# Design review: a minibinder for a Pseudomonadota regulator

Target, a regulator from Pseudomonadota (possibly a single domain): MGKTKSVVAIVDDDAPLLESLENMFESAGYVVRCFSSAAELLSDGRLMDVDVVVTDVGMPAMDGFELCDRVRKMRPRLPVFLITARHEIVDRRRPQAPGGFFRKPFDARELIAAVREALHRASKEDDRED

Starting binder: SYSRYSSSIADEIVKIYREVMEESGGSSSSEDSDKAEKKIEKAAEKLAEETPEITYDEAYRLFTALYVFLSYYPDLSEDIQKEILKRLLAAV

The two are predicted to dock like this:
Amino acid sequence: MGKTKSVVAIVDDDAPLLESLENMFESAGYVVRCFSSAAELLSDGRLMDVDVVVTDVGMPAMDGFELCDRVRKMRPRLPVFLITARHEIVDRRRPQAPGGFFRKPFDARELIAAVREALHRASKEDDRED
Amino acid sequence: SYSRYSSSIADEIVKIYREVMEESGGSSSSEDSDKAEKKIEKAAEKLAEETPEITYDEAYRLFTALYVFLSYYPDLSEDIQKEILKRLLAAV
């Protein structure tokens, strides 16, 4: 066994929602790392210590789409889930390459189930390149 | 200010949430993101009008966080809902 618990990175500058998500993922059996900005996640190699990223889109400075692009370059197999408000859905390219896309308000059970499936798929595809 | 803010306002917030989220429309509306968003907007407008200490944006963020939390814990008692709400309100 490489790990006993998967590590979920949650990136959101909305503190109430961040606290709700942290509580729910911890209750679901994950180790949670909370970041109030994309830059914080990308600093000091912290991205290398997580197994999935759940990020809000509408963040100041670096938004969730740019964060997703950065993560994909650094860790192309790392699942990334985008959480967005309605007004932030503006383009036509559809975020199908990330792990998933959730529009606020969402059912937390659906998000957690999608994250669980993405982590299970990543574990099955593990090439042991640790 | 925080004590008055957290005690009486928490009761009002739970009341508004229940009135708006439990209004007729059937159980399917609780799973429909568009309908839930409209209900959250209505609840946030009502709270901001009745409570000068909270802006519409803060109320909207609070109700969104509460909605997401309660979607995972649908059977929490009113007392526990109020306790969670107090924690979320402190985070605003």

None of these binders was made or assayed, so all structures and outcomes are predictions.

## Binder helix 3 and its flanks

Step 1 tried D34->S + E37->D + S71->N + Y72->E, and the predicted binding verdict was strongly unfavorable. No reliable complex emerged. Binder D34 and E37 had formed salt bridges with target R103 and R86, while Y72 had rested against target M24 and I112. A carboxylate probably suited that nonpolar patch poorly.

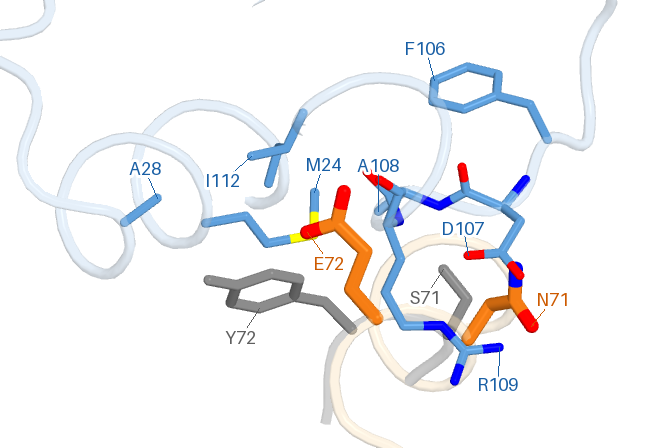
Y72->E and S71->N on the earlier pose near target M24 and I112, with old side chains gray, new ones orange and target residues blue. The close-ups each come from a single predicted structure, whose polar contacts are dashed; the description keeps to bonds found in a majority of the models.

In step 2's A65->Y + V68->I + Y72->D + R87->Y variant, the predicted interaction was greatly weakened, with no dependable pose. Binder A65 and V68 had both lain against target L17, where extra bulk may not have fitted, and position 72 again became acidic.

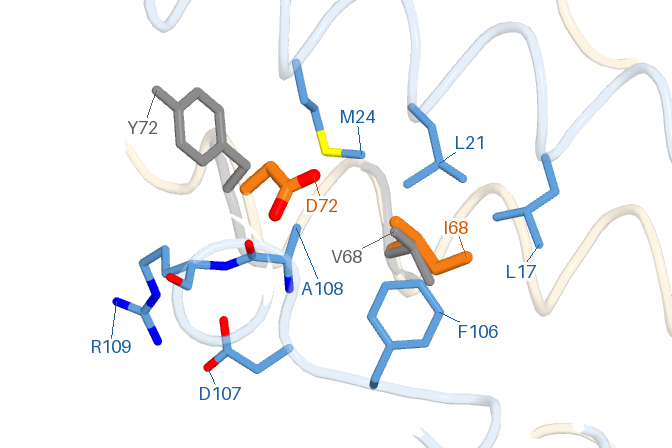
Y72->D and V68->I on the earlier pose near target L17 and M24.

Step 3 swapped in S33->Y + T64->M + S71->V + R87->H, and the binder ended up much weaker in prediction, its placement uncertain. Both serines had hydrogen-bonded to the target backbone, at P105 and A108, and such close approaches may have required small residues.

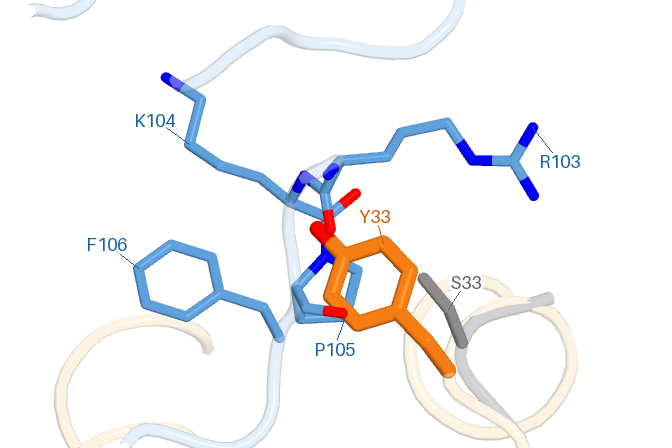
S33->Y on the earlier pose beside target R103 to F106.

Once step 4 introduced D34->Y + S71->Q + Y73->N + R87->K, the binder became far weaker in the model. Binder Q71 hydrogen-bonded to the backbone of target F106 instead of A108. Binder Y34 lost the salt bridge to target R103, K87 only grazed target E19, and the shorter N73 gave up hydrogen bonds to target N23 and S27. The starting binder remained the working design.

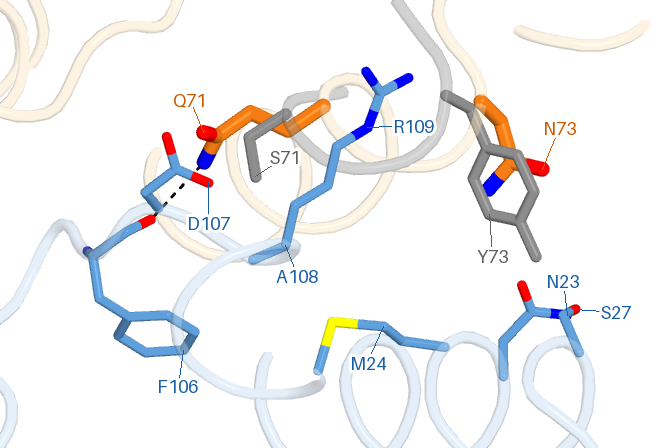
S71->Q and Y73->N near target N23, S27 and F106.

With S7->Q + Y72->F + P74->R + L85->A in step 5, the binder's predicted hold tightened, and this became the working design. Binder F72 kept its contacts with target M24, R109 and I112 and added S27. Binder R74 formed a salt bridge with target D107, despite lying near the like-charged R109. Positions 7 and 85 made no lasting target contact, so F72 and R74 were the likelier contributors, though neither was tried alone.

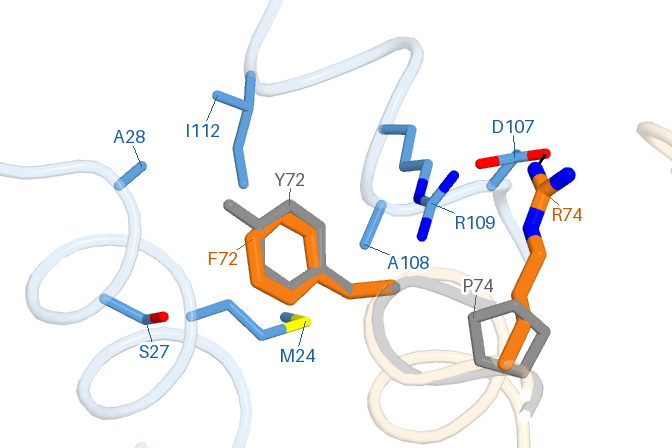
Y72->F and P74->R near target M24, D107, R109 and I112.

## The target loop around P105

For A36->L + Y67->F in step 6, the predicted verdict was unfavorable. Binder L36 pressed against target P105, which alanine had only brushed, and F67 reached target F106 as well as P105. However, binder S33 lost its hydrogen bond to the P105 backbone. Crowding of the loop was one possible explanation.

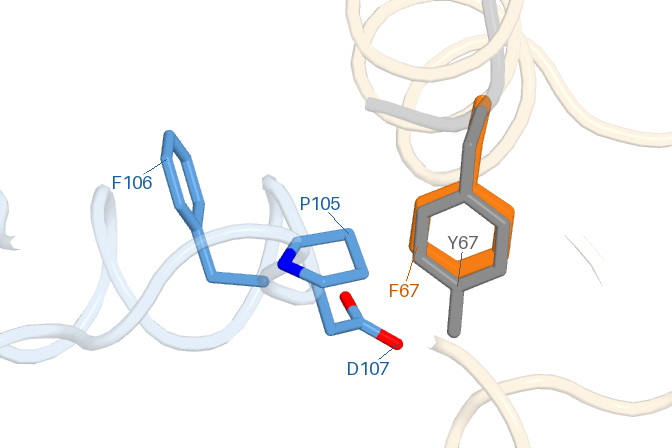
Y67->F beside target P105 and F106.

In step 7's S33->E variant, the modelled interaction was severely weakened, and no trustworthy pose remained. The serine had hydrogen-bonded to target R103 and the P105 backbone. Glutamate might have paired with the arginine, but it was probably too long, and its charge ill suited to a backbone carbonyl.

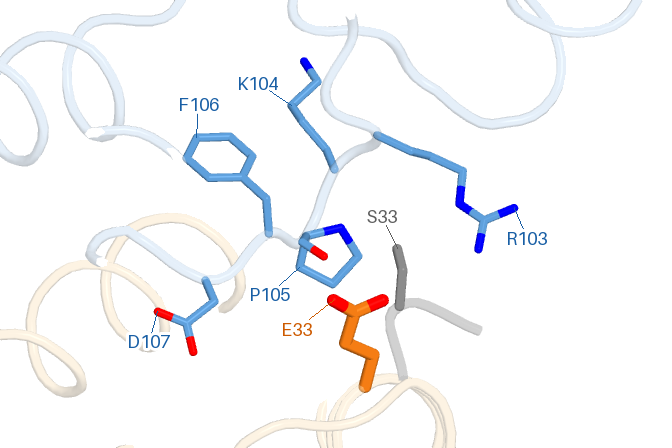
S33->E on the earlier pose near target R103 and P105.

Swapping in E37->M + Y67->M at step 8 gave a stronger predicted binder and a new working design. Both methionines touched target P105, and M37 also lay along target R86. Binder T64 and V68 gained contact with P105 too, and L62 with target P16. Binder S33's hydrogen bonds and D34's salt bridge disappeared, suggesting that nonpolar enclosure of the proline outweighed them.

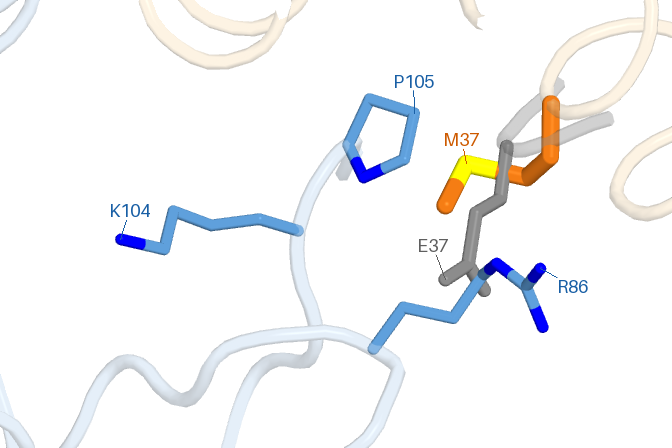
E37->M near target R86 and P105.

## Binder helix 3 against target M24 and A108

Once A65->K + V68->I + F69->L + F72->I entered in step 9, predicted binding became far weaker. Binder K65 gained a salt bridge with target D14, but I68 left target L17, L69 lost target S20, N23 and M24, and I72 no longer reached target S27 or I112. The aliphatic replacements apparently covered less of this face than the rings had.

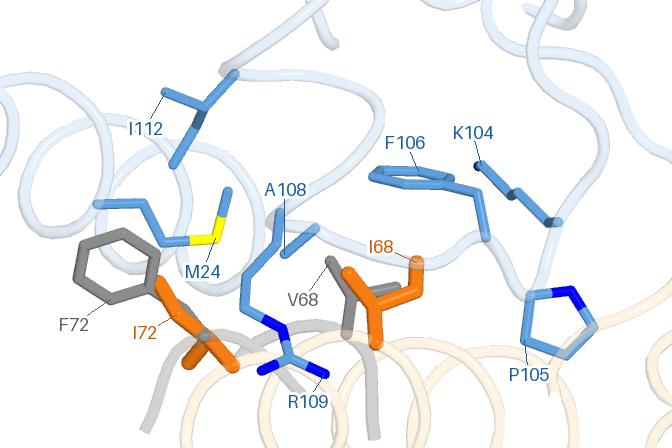
V68->I and F72->I near target M24, P105 and A108.

With only S71->Y in step 10, the predicted hold loosened drastically, leaving no credible pose. Binder S71 had hydrogen-bonded to the backbone of target A108. Tyrosine also carries a hydroxyl, but at the end of a ring that probably had no room there.

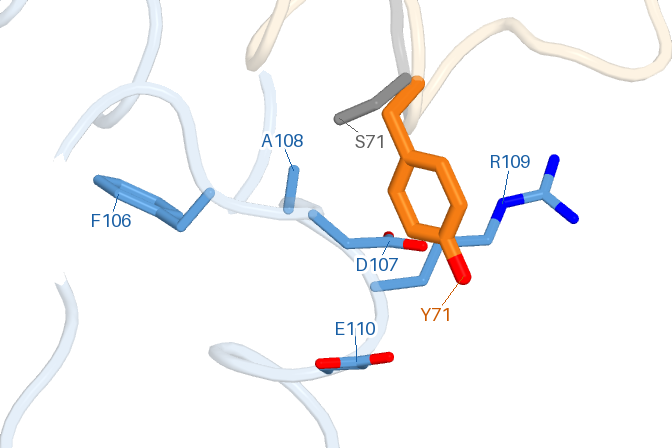
S71->Y on the earlier pose near target D107 and A108.

Step 11, Y2->F + F72->M, drew a strongly unfavorable predicted verdict. Binder position 2 had no stable target contact either way. Binder M72 still met target M24 and I112 but left S27, while Y73 lost its hydrogen bonds and R74 its salt bridge. The rigid ring may have helped position these neighbors.

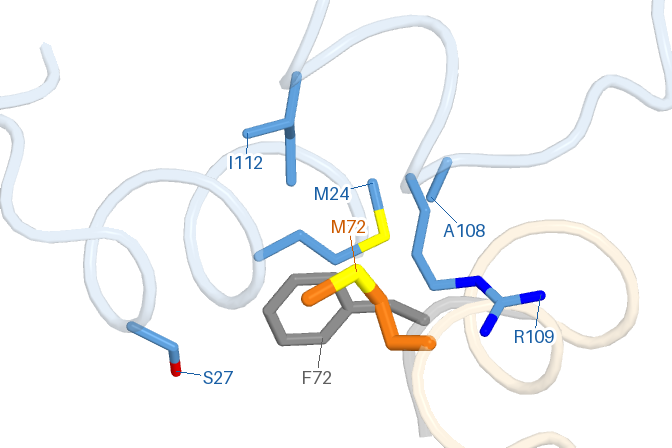
F72->M near target M24, S27 and I112.

In step 12's F69->Y + S71->K variant, the computed interaction was much weakened and the pose unresolved. Binder F69 had covered target S20, N23 and M24, where an added hydroxyl might not have fitted. Enlarging position 71, as in step 10, could have been enough to explain the result.

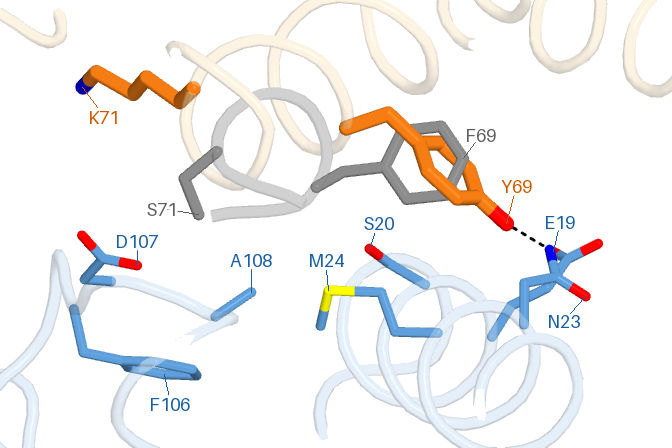
F69->Y and S71->K on the earlier pose near target N23, M24 and A108.

## The target's P16 to S27 helix and adjoining loop

Step 13 swapped in M37->E + D57->E + V68->I + L88->F and yielded a weaker predicted binder. Binder E37 lost target P105, I68 traded target L17 for M24, and E57 stayed off the interface. Binder F88 added target P16 and D34 regained target R103, but these gains apparently did not offset the losses, which included binder Y73's hydrogen bond to target S27.

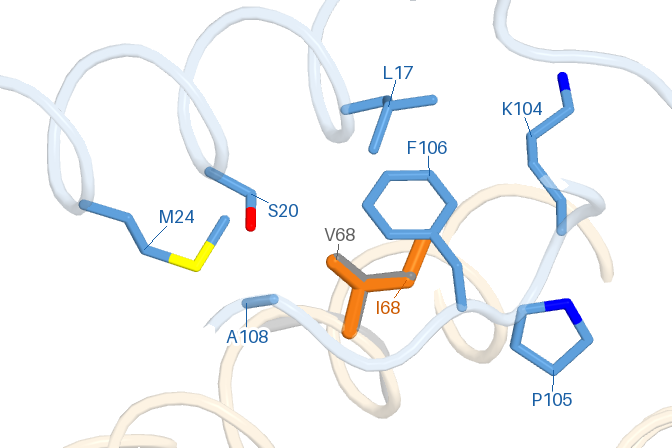
V68->I among target L17, M24 and F106.

Once step 14 introduced R61->K + V68->I + F69->I + D75->L, the binder was predicted to be far weaker and could not be placed reliably. Binder R61 had touched target D14, and leucine could not reproduce binder D75's salt bridge with target R109. Isoleucines also replaced two central helix 3 residues, so no single cause stood out.

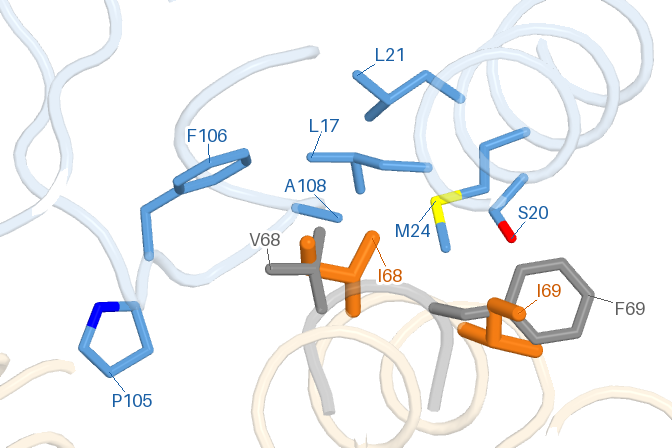
V68->I and F69->I on the earlier pose near target L17, S20 and M24.

With M67->F alone in step 15, the predicted hold tightened, and the substitution joined the working design. Binder F67 touched target P105, as methionine had, but a flat aromatic face plausibly suited the proline ring better. Binder S33 and A65 recovered hydrogen bonds to target P105 and S20, and S71 regained contact with target D107. This pointed to A36->L as the liability in step 6, although the backgrounds differed.

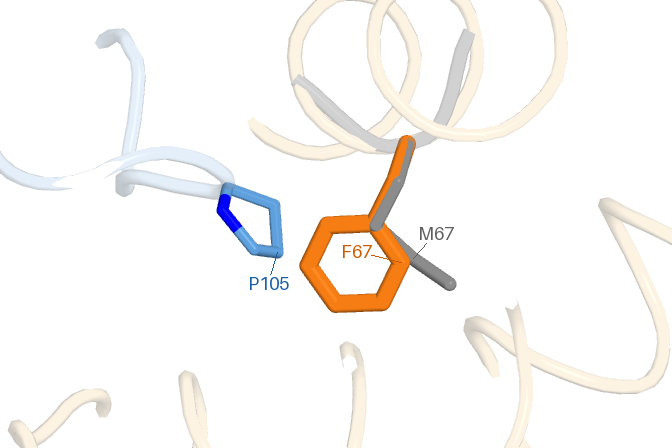
M67->F beside target P105.

For T51->H + Y73->V in step 16, the predicted verdict was strongly unfavorable. Binder position 51 stayed clear of the target. Binder V73, short and nonpolar, could not replace tyrosine's hydrogen bonds to target N23 and S27, and binder T64 lost target K104 and P105. As in step 4, the tyrosine's reach seemed to matter.

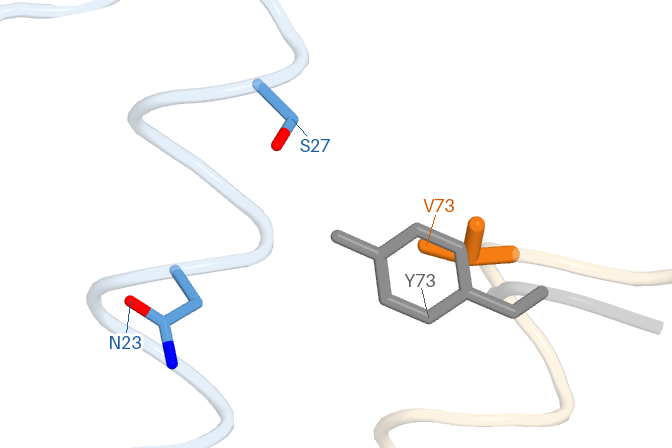
Y73->V near target N23 and S27.

## What this target wants from a binder

The best design came from step 15 and was predicted to bind far better than the start, with a confidently modelled interface. It carried S7->Q + E37->M + Y67->F + Y72->F + P74->R + L85->A.

Final binder: SYSRYSQSIADEIVKIYREVMEESGGSSSSEDSDKAMKKIEKAAEKLAEETPEITYDEAYRLFTALFVFLSFYRDLSEDIQKEIAKRLLAAV

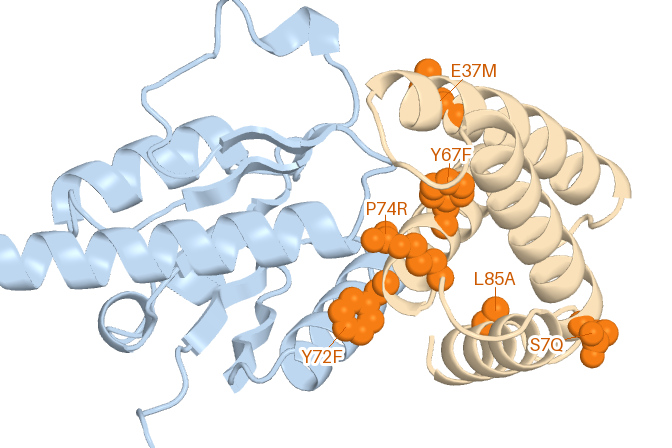
The final complex, with the target pale blue, the binder pale orange and side chains that differ from the start as orange spheres.

The predictions favored an interface carried by binder helix 3. They favored nonpolar residues around target P105, especially binder F67, supported by I40, T64 and V68. Methionine at 37 came with a gain, although it made no steady contact in the final model. Along the target's P16 to S27 helix, they favored small A65, aromatic F69 and F72, and a long hydrogen-bonding Y73. At the edge, binder R74 and D75 complemented target D107 and R109.

The clearest changes to avoid were glutamate at binder 33 and tyrosine at 71, each sharply unfavorable alone. Small serines suited both sites, and every variant enlarging either fared far worse. Isoleucine at 68, replacing F69, removing the ring at 72 and shortening Y73 also accompanied predicted losses, but always alongside other substitutions, so those cautions were less certain.